# Designing a minibinder against a Desertifilum response regulator

A tryptophan, flanked on its helix by a phenylalanine and a tyrosine, marks this site on a two-component system response regulator from Desertifilum. The binder is a helical protein of 67 residues.

Target sequence: MSTVLVVDKNPALREAIANLLLQNGISVQEAADGKEAIEKVQSRAPDLVITDIVMPWINGYELCQWLKTEASLKPRIPVVICSNRNNEFDRYWGKKKGADAFINKPLQARELIETVKQFFV

Starting binder: MSFKEEFYRLFRRYKRADRRRKRRLAREMLRLIEEALAAGESDEDFRDRLWFMRRELLREFFGDEDR

Predicted complex (target, then binder):
Amino acid sequence: MSTVLVVDKNPALREAIANLLLQNGISVQEAADGKEAIEKVQSRAPDLVITDIVMPWINGYELCQWLKTEASLKPRIPVVICSNRNNEFDRYWGKKKGADAFINKPLQARELIETVKQFFV
Amino acid sequence: MSFKEEFYRLFRRYKRADRRRKRRLAREMLRLIEEALAAGESDEDFRDRLWFMRRELLREFFGDEDR
Repeated sequence: MSTVLVVDKNPALREAIANLLLQNGISVQEAADGKEAIEKVQSRAPDLVITDIVMPWINGYELCQWLKTEASLKPRIPVVICSNRNNEFDRYWGKKKGADAFINKPLQARELIETVKQFFV
Repeated sequence: MSFKEEFYRLFRRYKRADRRRKRRLAREMLRLIEEALAAGESDEDFRDRLWFMRRELLREFFGDEDR
């Protein structure tokens, strides 16, 4: 059973993503911000992280960089960033910080599930 | 031209630039960022991206230089 950590400050969106993943046989952890996300990962590493970029304290770029550089996390956890369609800034910095994939807002169920499943073979 | 439009125009040049040109563009972008923040940019997502870019440019090109 694969586990995804969903990180988003918006509780309605976070719940919608969580429900979609659960409906597709994927276990879910949730976090409202980057600090909580790091705590969750340290407690029990997920198989993939979906994160928004704009969050208080530790933003999605910083979380991605931490996930990719933290020595205790092996193998590296795939990171999927949610960003607005056509946002070249988010794509540039997300790639620079090591993001593995991007999904567009507003979220479409098929795009989300297809993107996530490519990492679970 | 709005601050957002000018910012992304500079950002596209920044992406393509070598390191020396990136440093020059970073100074220009920092001035624009400060101007936009002082004018009270109302788009919260854009404002957050401005703060992020400001931090990255300072760290990359102007961080420990004089410390």

All structures and outcomes here are computed, not measured.

Binder helices 1 and 3 meet the target's aromatic patch of F89, Y92 and W93, bordered by the target's acidic E62, E88 and D90. Substitutions are always in the binder, and each variant is built on, and compared with, the best design so far.

## D45I + E56D

Binder D45 rests against target V54, while E56 touches target W93 and pairs with K97. Were the binder to take on D45I + E56D, the predicted result would be a large loss of binding. I45 finds no lasting partner, and binder F7 leaves target F89. These losses may outweigh D56's links to target W93, K96 and K97. The starting design stays.

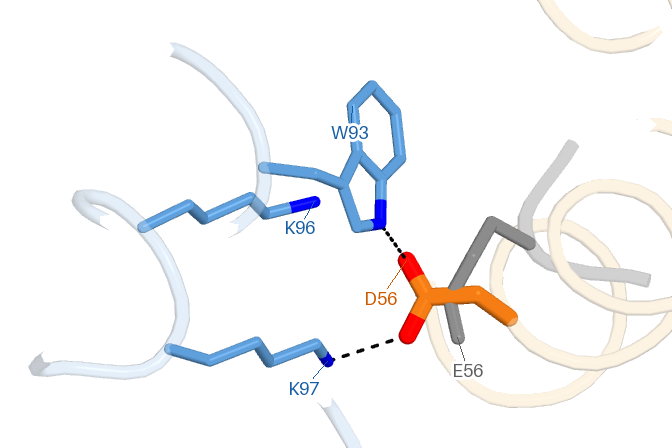
E56D beside target W93, K96 and K97, with the old side chain gray, the new one orange and target residues blue. These views use one predicted model apiece and draw its polar contacts as dashes; the text follows the consensus of the predictions, so the two can differ.

## F7M + K22D + R49V + F52W

Binder F7, R49 and F52 all touch target F89. R49 also pairs with target D90, F52 reaches Y61 and W93, and K22 grazes Y92. According to the prediction, this variant binds far worse. It has no reliable placement, perhaps because so much changes around F89 at once.

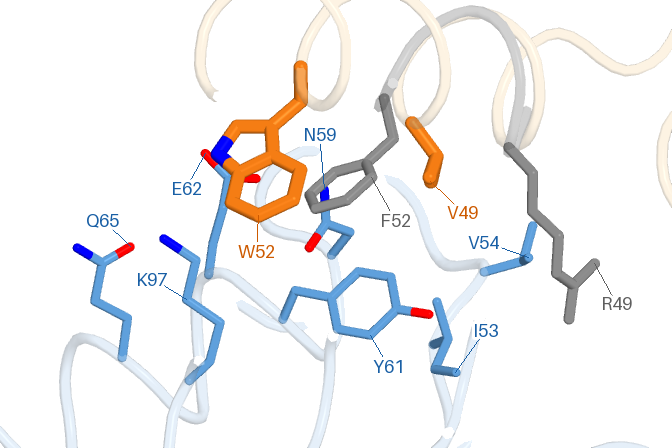
F52W and R49V, with target residues including V54, N59 and Y61.

## K15E + R59M

Binder K15 pairs with target E88 and touches Y92; R59 lies near the like-charged target K97. With K15E + R59M, predicted binding is about the same. E15 keeps Y92 but faces E88's negative charge, and M59 has no steady partner. Relieving one repulsion may offset creating another. The starting design is retained.

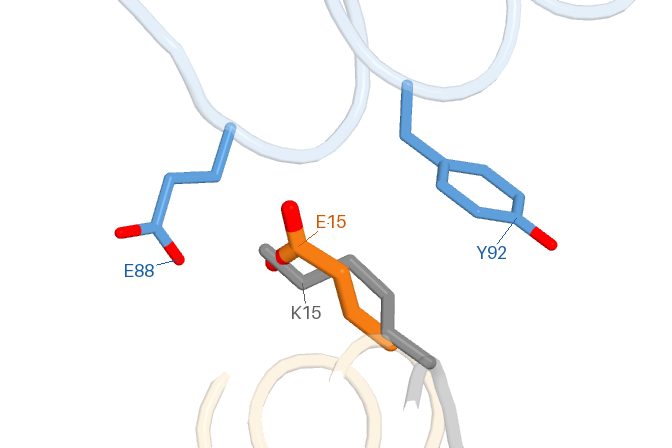
K15E with target E88 and Y92.

## F11Y + R12H + K15R + E44D

Binder F11 nestles among target E88, F89, Y92 and W93. R12 and K15 form salt bridges to E88, and E44 brushes target K9. These substitutions would bring a large predicted loss of binding. No dependable complex emerges. A hydroxyl added within the aromatic patch, or histidine's weaker charge, could be responsible.

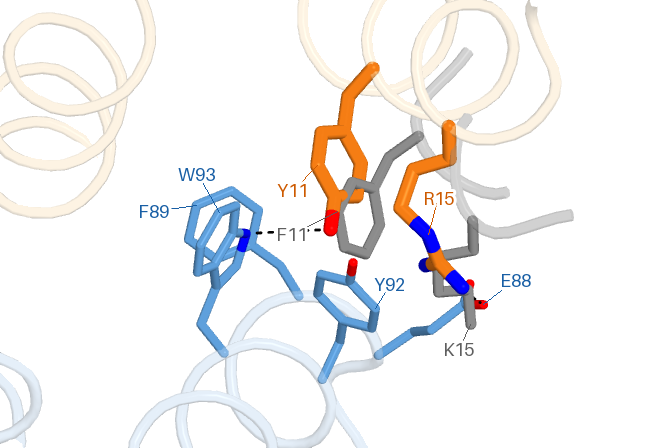
F11Y and K15R with target E88, F89, Y92 and W93.

## M53L + R59Y

Binder M53 lies against target F89 and W93, with R59 near target K97. The M53L + R59Y variant is predicted to bind worse. L53 keeps the same partners and Y59 makes no lasting contact, so the contacts do not explain the decline.

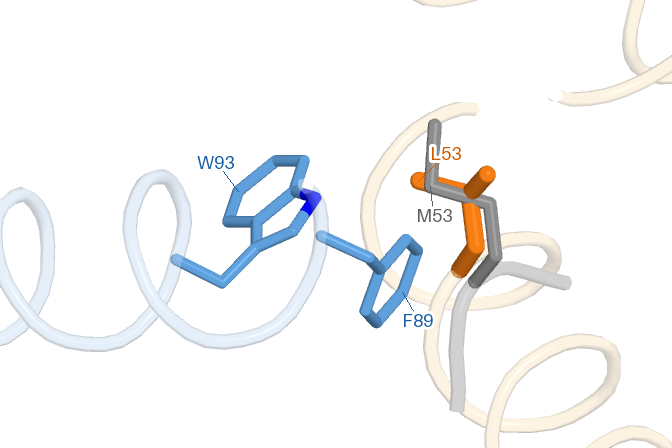
M53L with target F89 and W93.

## K22S + E56D

Binder K22 skims target Y92, and E56 meets target W93 and K97. With K22S + E56D, computed binding is greatly diminished. S22 has no partner and D56 keeps both of E56's, but binder F52 loses target F89. Both variants containing D56 fare poorly, which casts suspicion on aspartate here without isolating it.

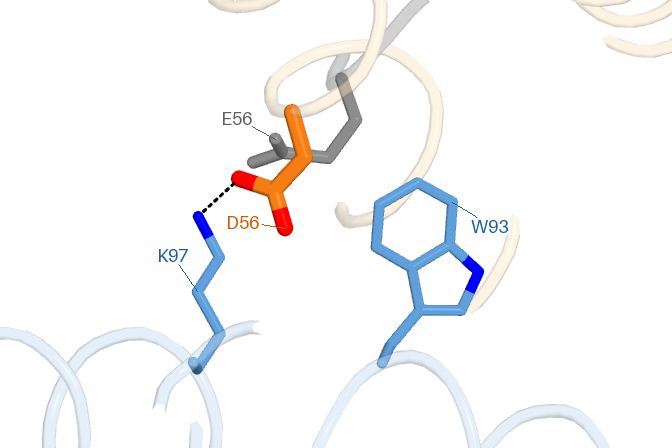
E56D with target W93 and K97.

## F3A + F52E

Binder F3 has no steady target contact, whereas F52 touches target Y61, F89 and W93. Were the binder to take on F3A + F52E, the predicted result would be improved binding. E52 keeps those aromatic partners and adds a hydrogen bond to W93, while binder D48 gains a salt bridge to target R85. These polar links may explain the gain, although A3 could contribute indirectly. This becomes the best design so far.

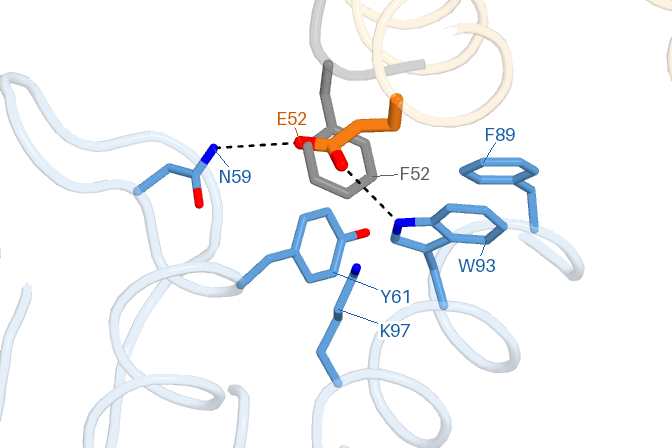
F52E with target residues including Y61, F89 and W93.

## M53Q + E56T

Binder M53 covers target F89 and W93; E56 now touches target W93 and pairs with K96. According to the prediction, this variant binds far worse. The binder shifts and loses target R85. T56 reaches F89 and W93, but Q53 keeps only F89. A polar amide may suit this aromatic surface less well than methionine does.

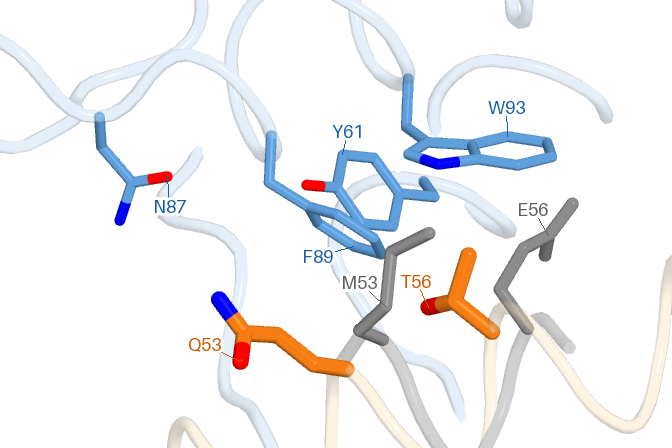
M53Q and E56T near target F89 and W93, with the old binder laid onto the new pose.

## K15G + R49D + E52Q + E56Q

Binder K15, R49 and E56 form salt bridges to target E88, D90 and K96, respectively, and E52 hydrogen-bonds to target W93. With these substitutions, predicted binding falls sharply. The model cannot place the binder with confidence. Removing those charge pairs is a plausible cause, and glycine may also destabilize helix 1.

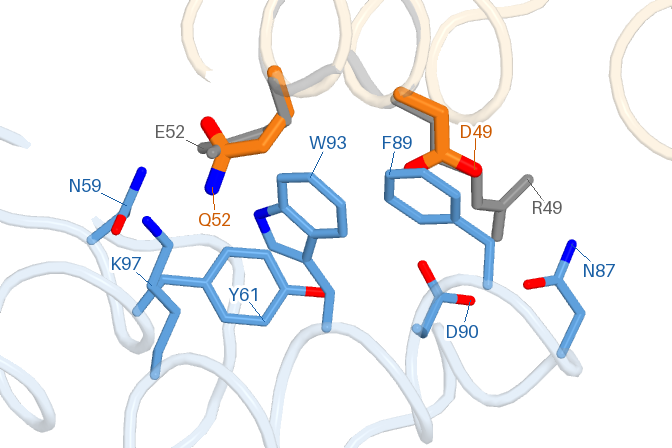
R49D and E52Q near target F89, D90 and W93, with the variant laid onto the earlier design's pose.

## F7T + D48E

Binder F7 contacts target F89, and D48 pairs with target R85. Adopting F7T + D48E would cause a large predicted loss of binding. The arrangement of the complex becomes uncertain. Glutamate preserves the charge, so losing F7's ring is the likelier cause, though the pair is not separated.

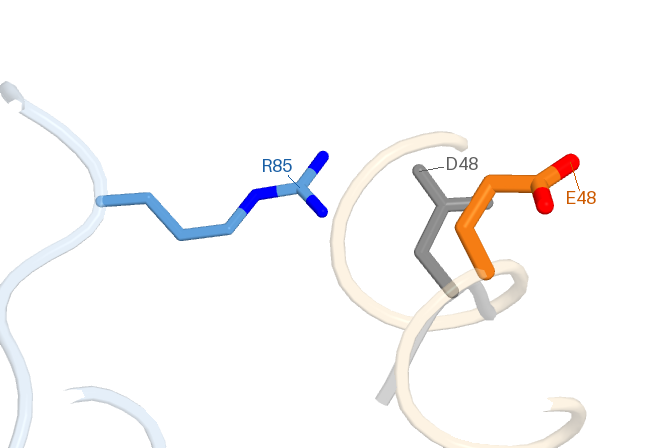
D48E and target R85, with the variant laid onto the earlier design's pose.

## Y8W + F11Y + R12K + R49L

Binder Y8 hydrogen-bonds to target N87, F11 touches target E88, F89 and Y92, and R12 and R49 pair with target E88 and D90, respectively. The variant is predicted to bind far worse. No trustworthy pose results. Larger rings may crowd helix 1's contact face, and leucine cannot pair with D90.

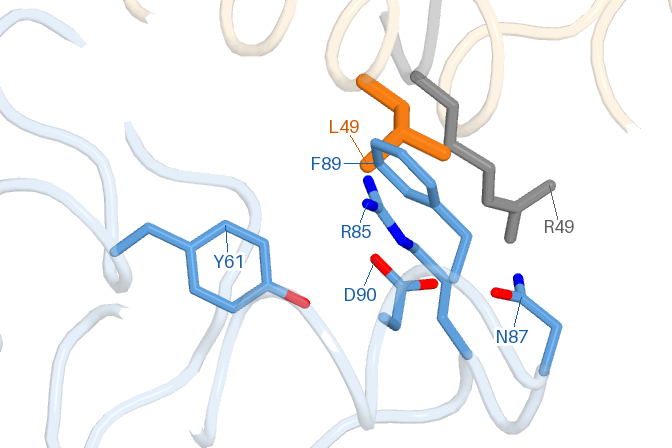
R49L with target residues including R85, F89 and D90.

## F11I + R49E

Binder F11 and R49 both touch target F89, with R49 near target R85 and paired with D90. With F11I + R49E, expected binding is greatly reduced. The binder's position is unresolved. Isoleucine lacks a flat aromatic face, and glutamate could repel D90; either may matter.

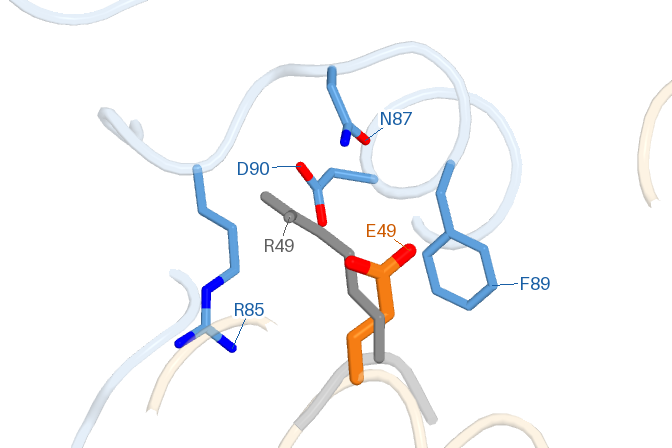
R49E near target R85, F89 and D90, with the variant laid onto the earlier design's pose.

## F11W + E44K + E52Q + E56Q

Binder F11 sits against target E88, F89 and Y92. E52 and E56 make polar links to target W93 and K96, respectively, while E44 has no steady partner. These substitutions would produce a large predicted loss of binding. Again the complex is poorly defined. Every replacement of F11 accompanies this outcome, suggesting a close fit for phenylalanine, though none is tested alone.

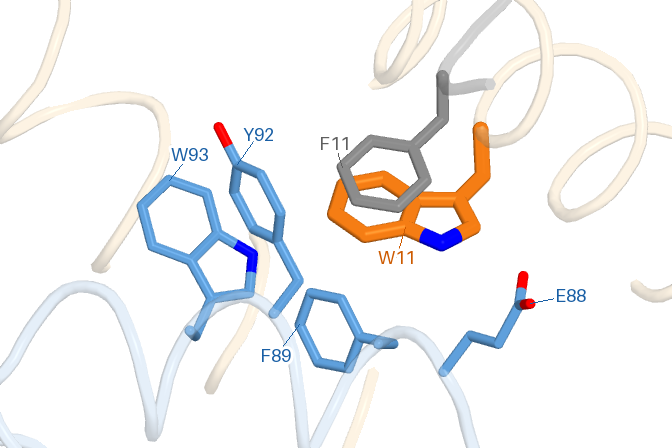
F11W with target E88, F89, Y92 and W93.

## F7L + R12K + D45E + M53F

Binder F7 and M53 contact target F89, and M53 also touches W93. R12 pairs with target E88, and D45 with target R85. According to the prediction, this variant binds far worse. It yields no convincing pose, although every substitution preserves charge or hydrophobicity. Side-chain shape therefore appears to matter too.

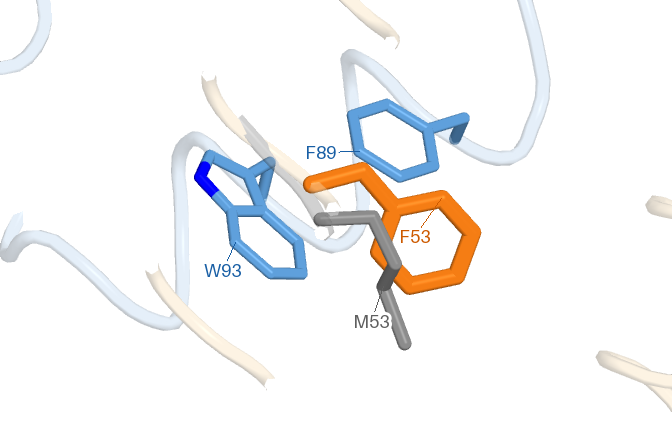
M53F near target F89 and W93, with the variant laid onto the earlier design's pose.

## R49H + E52R

Binder R49 pairs with target D90, and E52 hydrogen-bonds to target W93. With R49H + E52R, computed binding is much weaker. H49 exchanges the salt bridge for a hydrogen bond to D90. R52 loses W93 and approaches the positive target R85. Less attraction and misplaced charge probably combine.

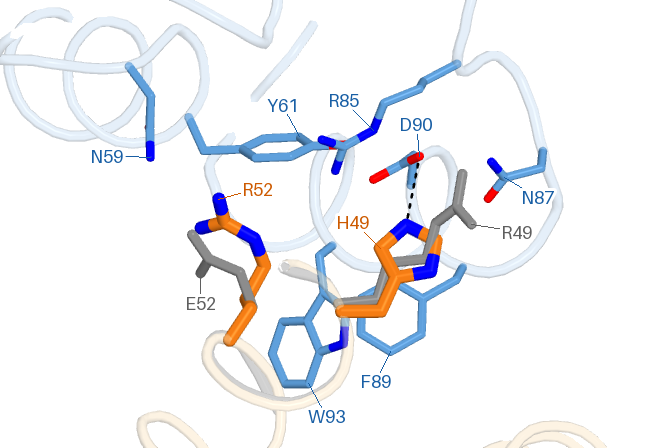
R49H and E52R with target residues including R85, D90 and W93.

## F7V + K15E + E52Q + E56V

Binder F7 touches target F89, while K15, E52 and E56 make polar links to target E88, W93 and K96, respectively. The predicted result of these substitutions is a large loss of binding. The binder shifts, bringing Q52 to target V54 and N59, and V56 to target Y61, F89 and W93. These contacts apparently cannot compensate for V7 losing F89 and E15 losing E88.

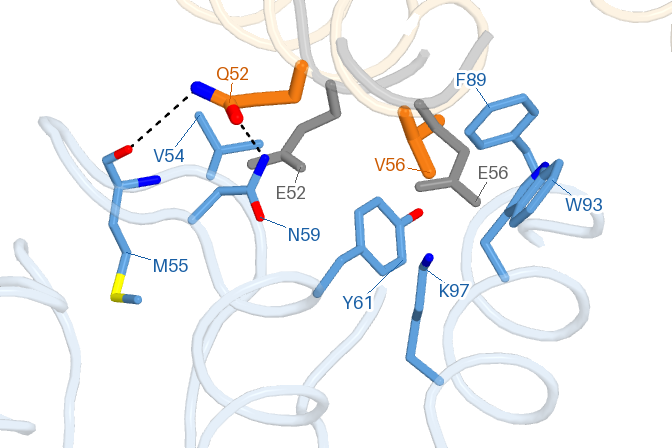
E52Q and E56V near target V54, N59 and W93, with the old binder laid onto the new pose.

## K22Q + E52V + E56T + R67P

Binder K22 and R67 have no steady partners. E52 lies among target Y61, F89 and W93, and E56 meets target W93 and K96. According to the prediction, this variant binds better. The binder shifts away from target R85: V52 settles against target V54, N59 and Y61, T56 against F89 and W93, and binder Y14 against Y92 and W93. Q22 only grazes target Y92, and P67 has no partner.

Compact side chains may let helix 3 fit more closely. T56 also appears in the poorly performing M53Q + E56T, so its value probably depends on its neighbors. All four substitutions are carried forward.

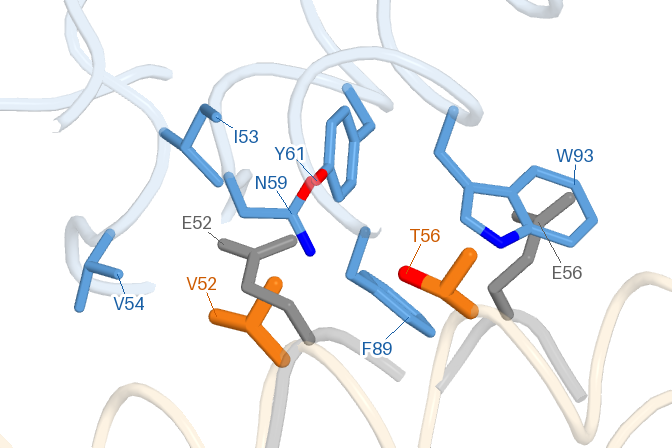
E52V and E56T near target V54, Y61, F89 and W93, with the old binder laid onto the new pose.

## The resulting design

The best design overall carries F3A + K22Q + E52V + E56T + R67P. It has a confidently modelled interface and is predicted to bind far better than the start.

Final binder: MSAKEEFYRLFRRYKRADRRRQRRLAREMLRLIEEALAAGESDEDFRDRLWVMRRTLLREFFGDEDP

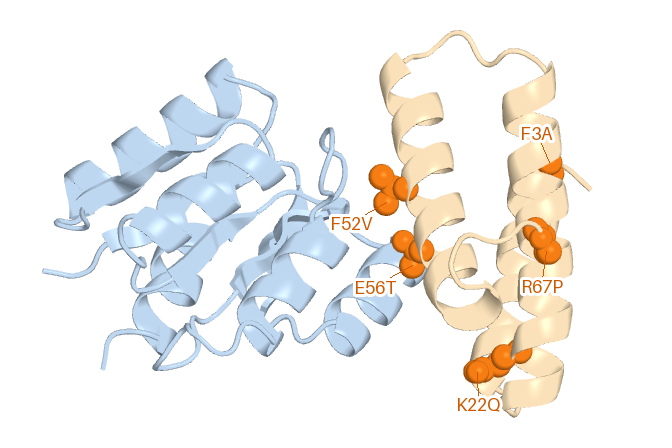
The final complex, with the target pale blue, the binder pale orange and side chains that differ from the start as orange spheres.

## What this target favors

The predictions favor nonpolar cover for target F89, Y92 and W93: aromatic F7, F11 and Y14 on binder helix 1, and M53, T56 and L57 on helix 3. Position 52 need not be aromatic; a compact valine fits beside target V54 and Y61 when accompanied by T56.

Around this patch, they favor complementary charges. Binder R12 and K15 meet target E88, R49 meets D90, R55 and R59 meet E62, and the acidic D45 and D48 meet target K9. The charge at binder position 15 appears negotiable.

The predictions discourage replacing binder F7, F11, R12, R49 or M53, even conservatively, and placing aspartate at 56 or glutamine, arginine or tryptophan at 52. Because every variant combines substitutions, these preferences are inferences from combinations.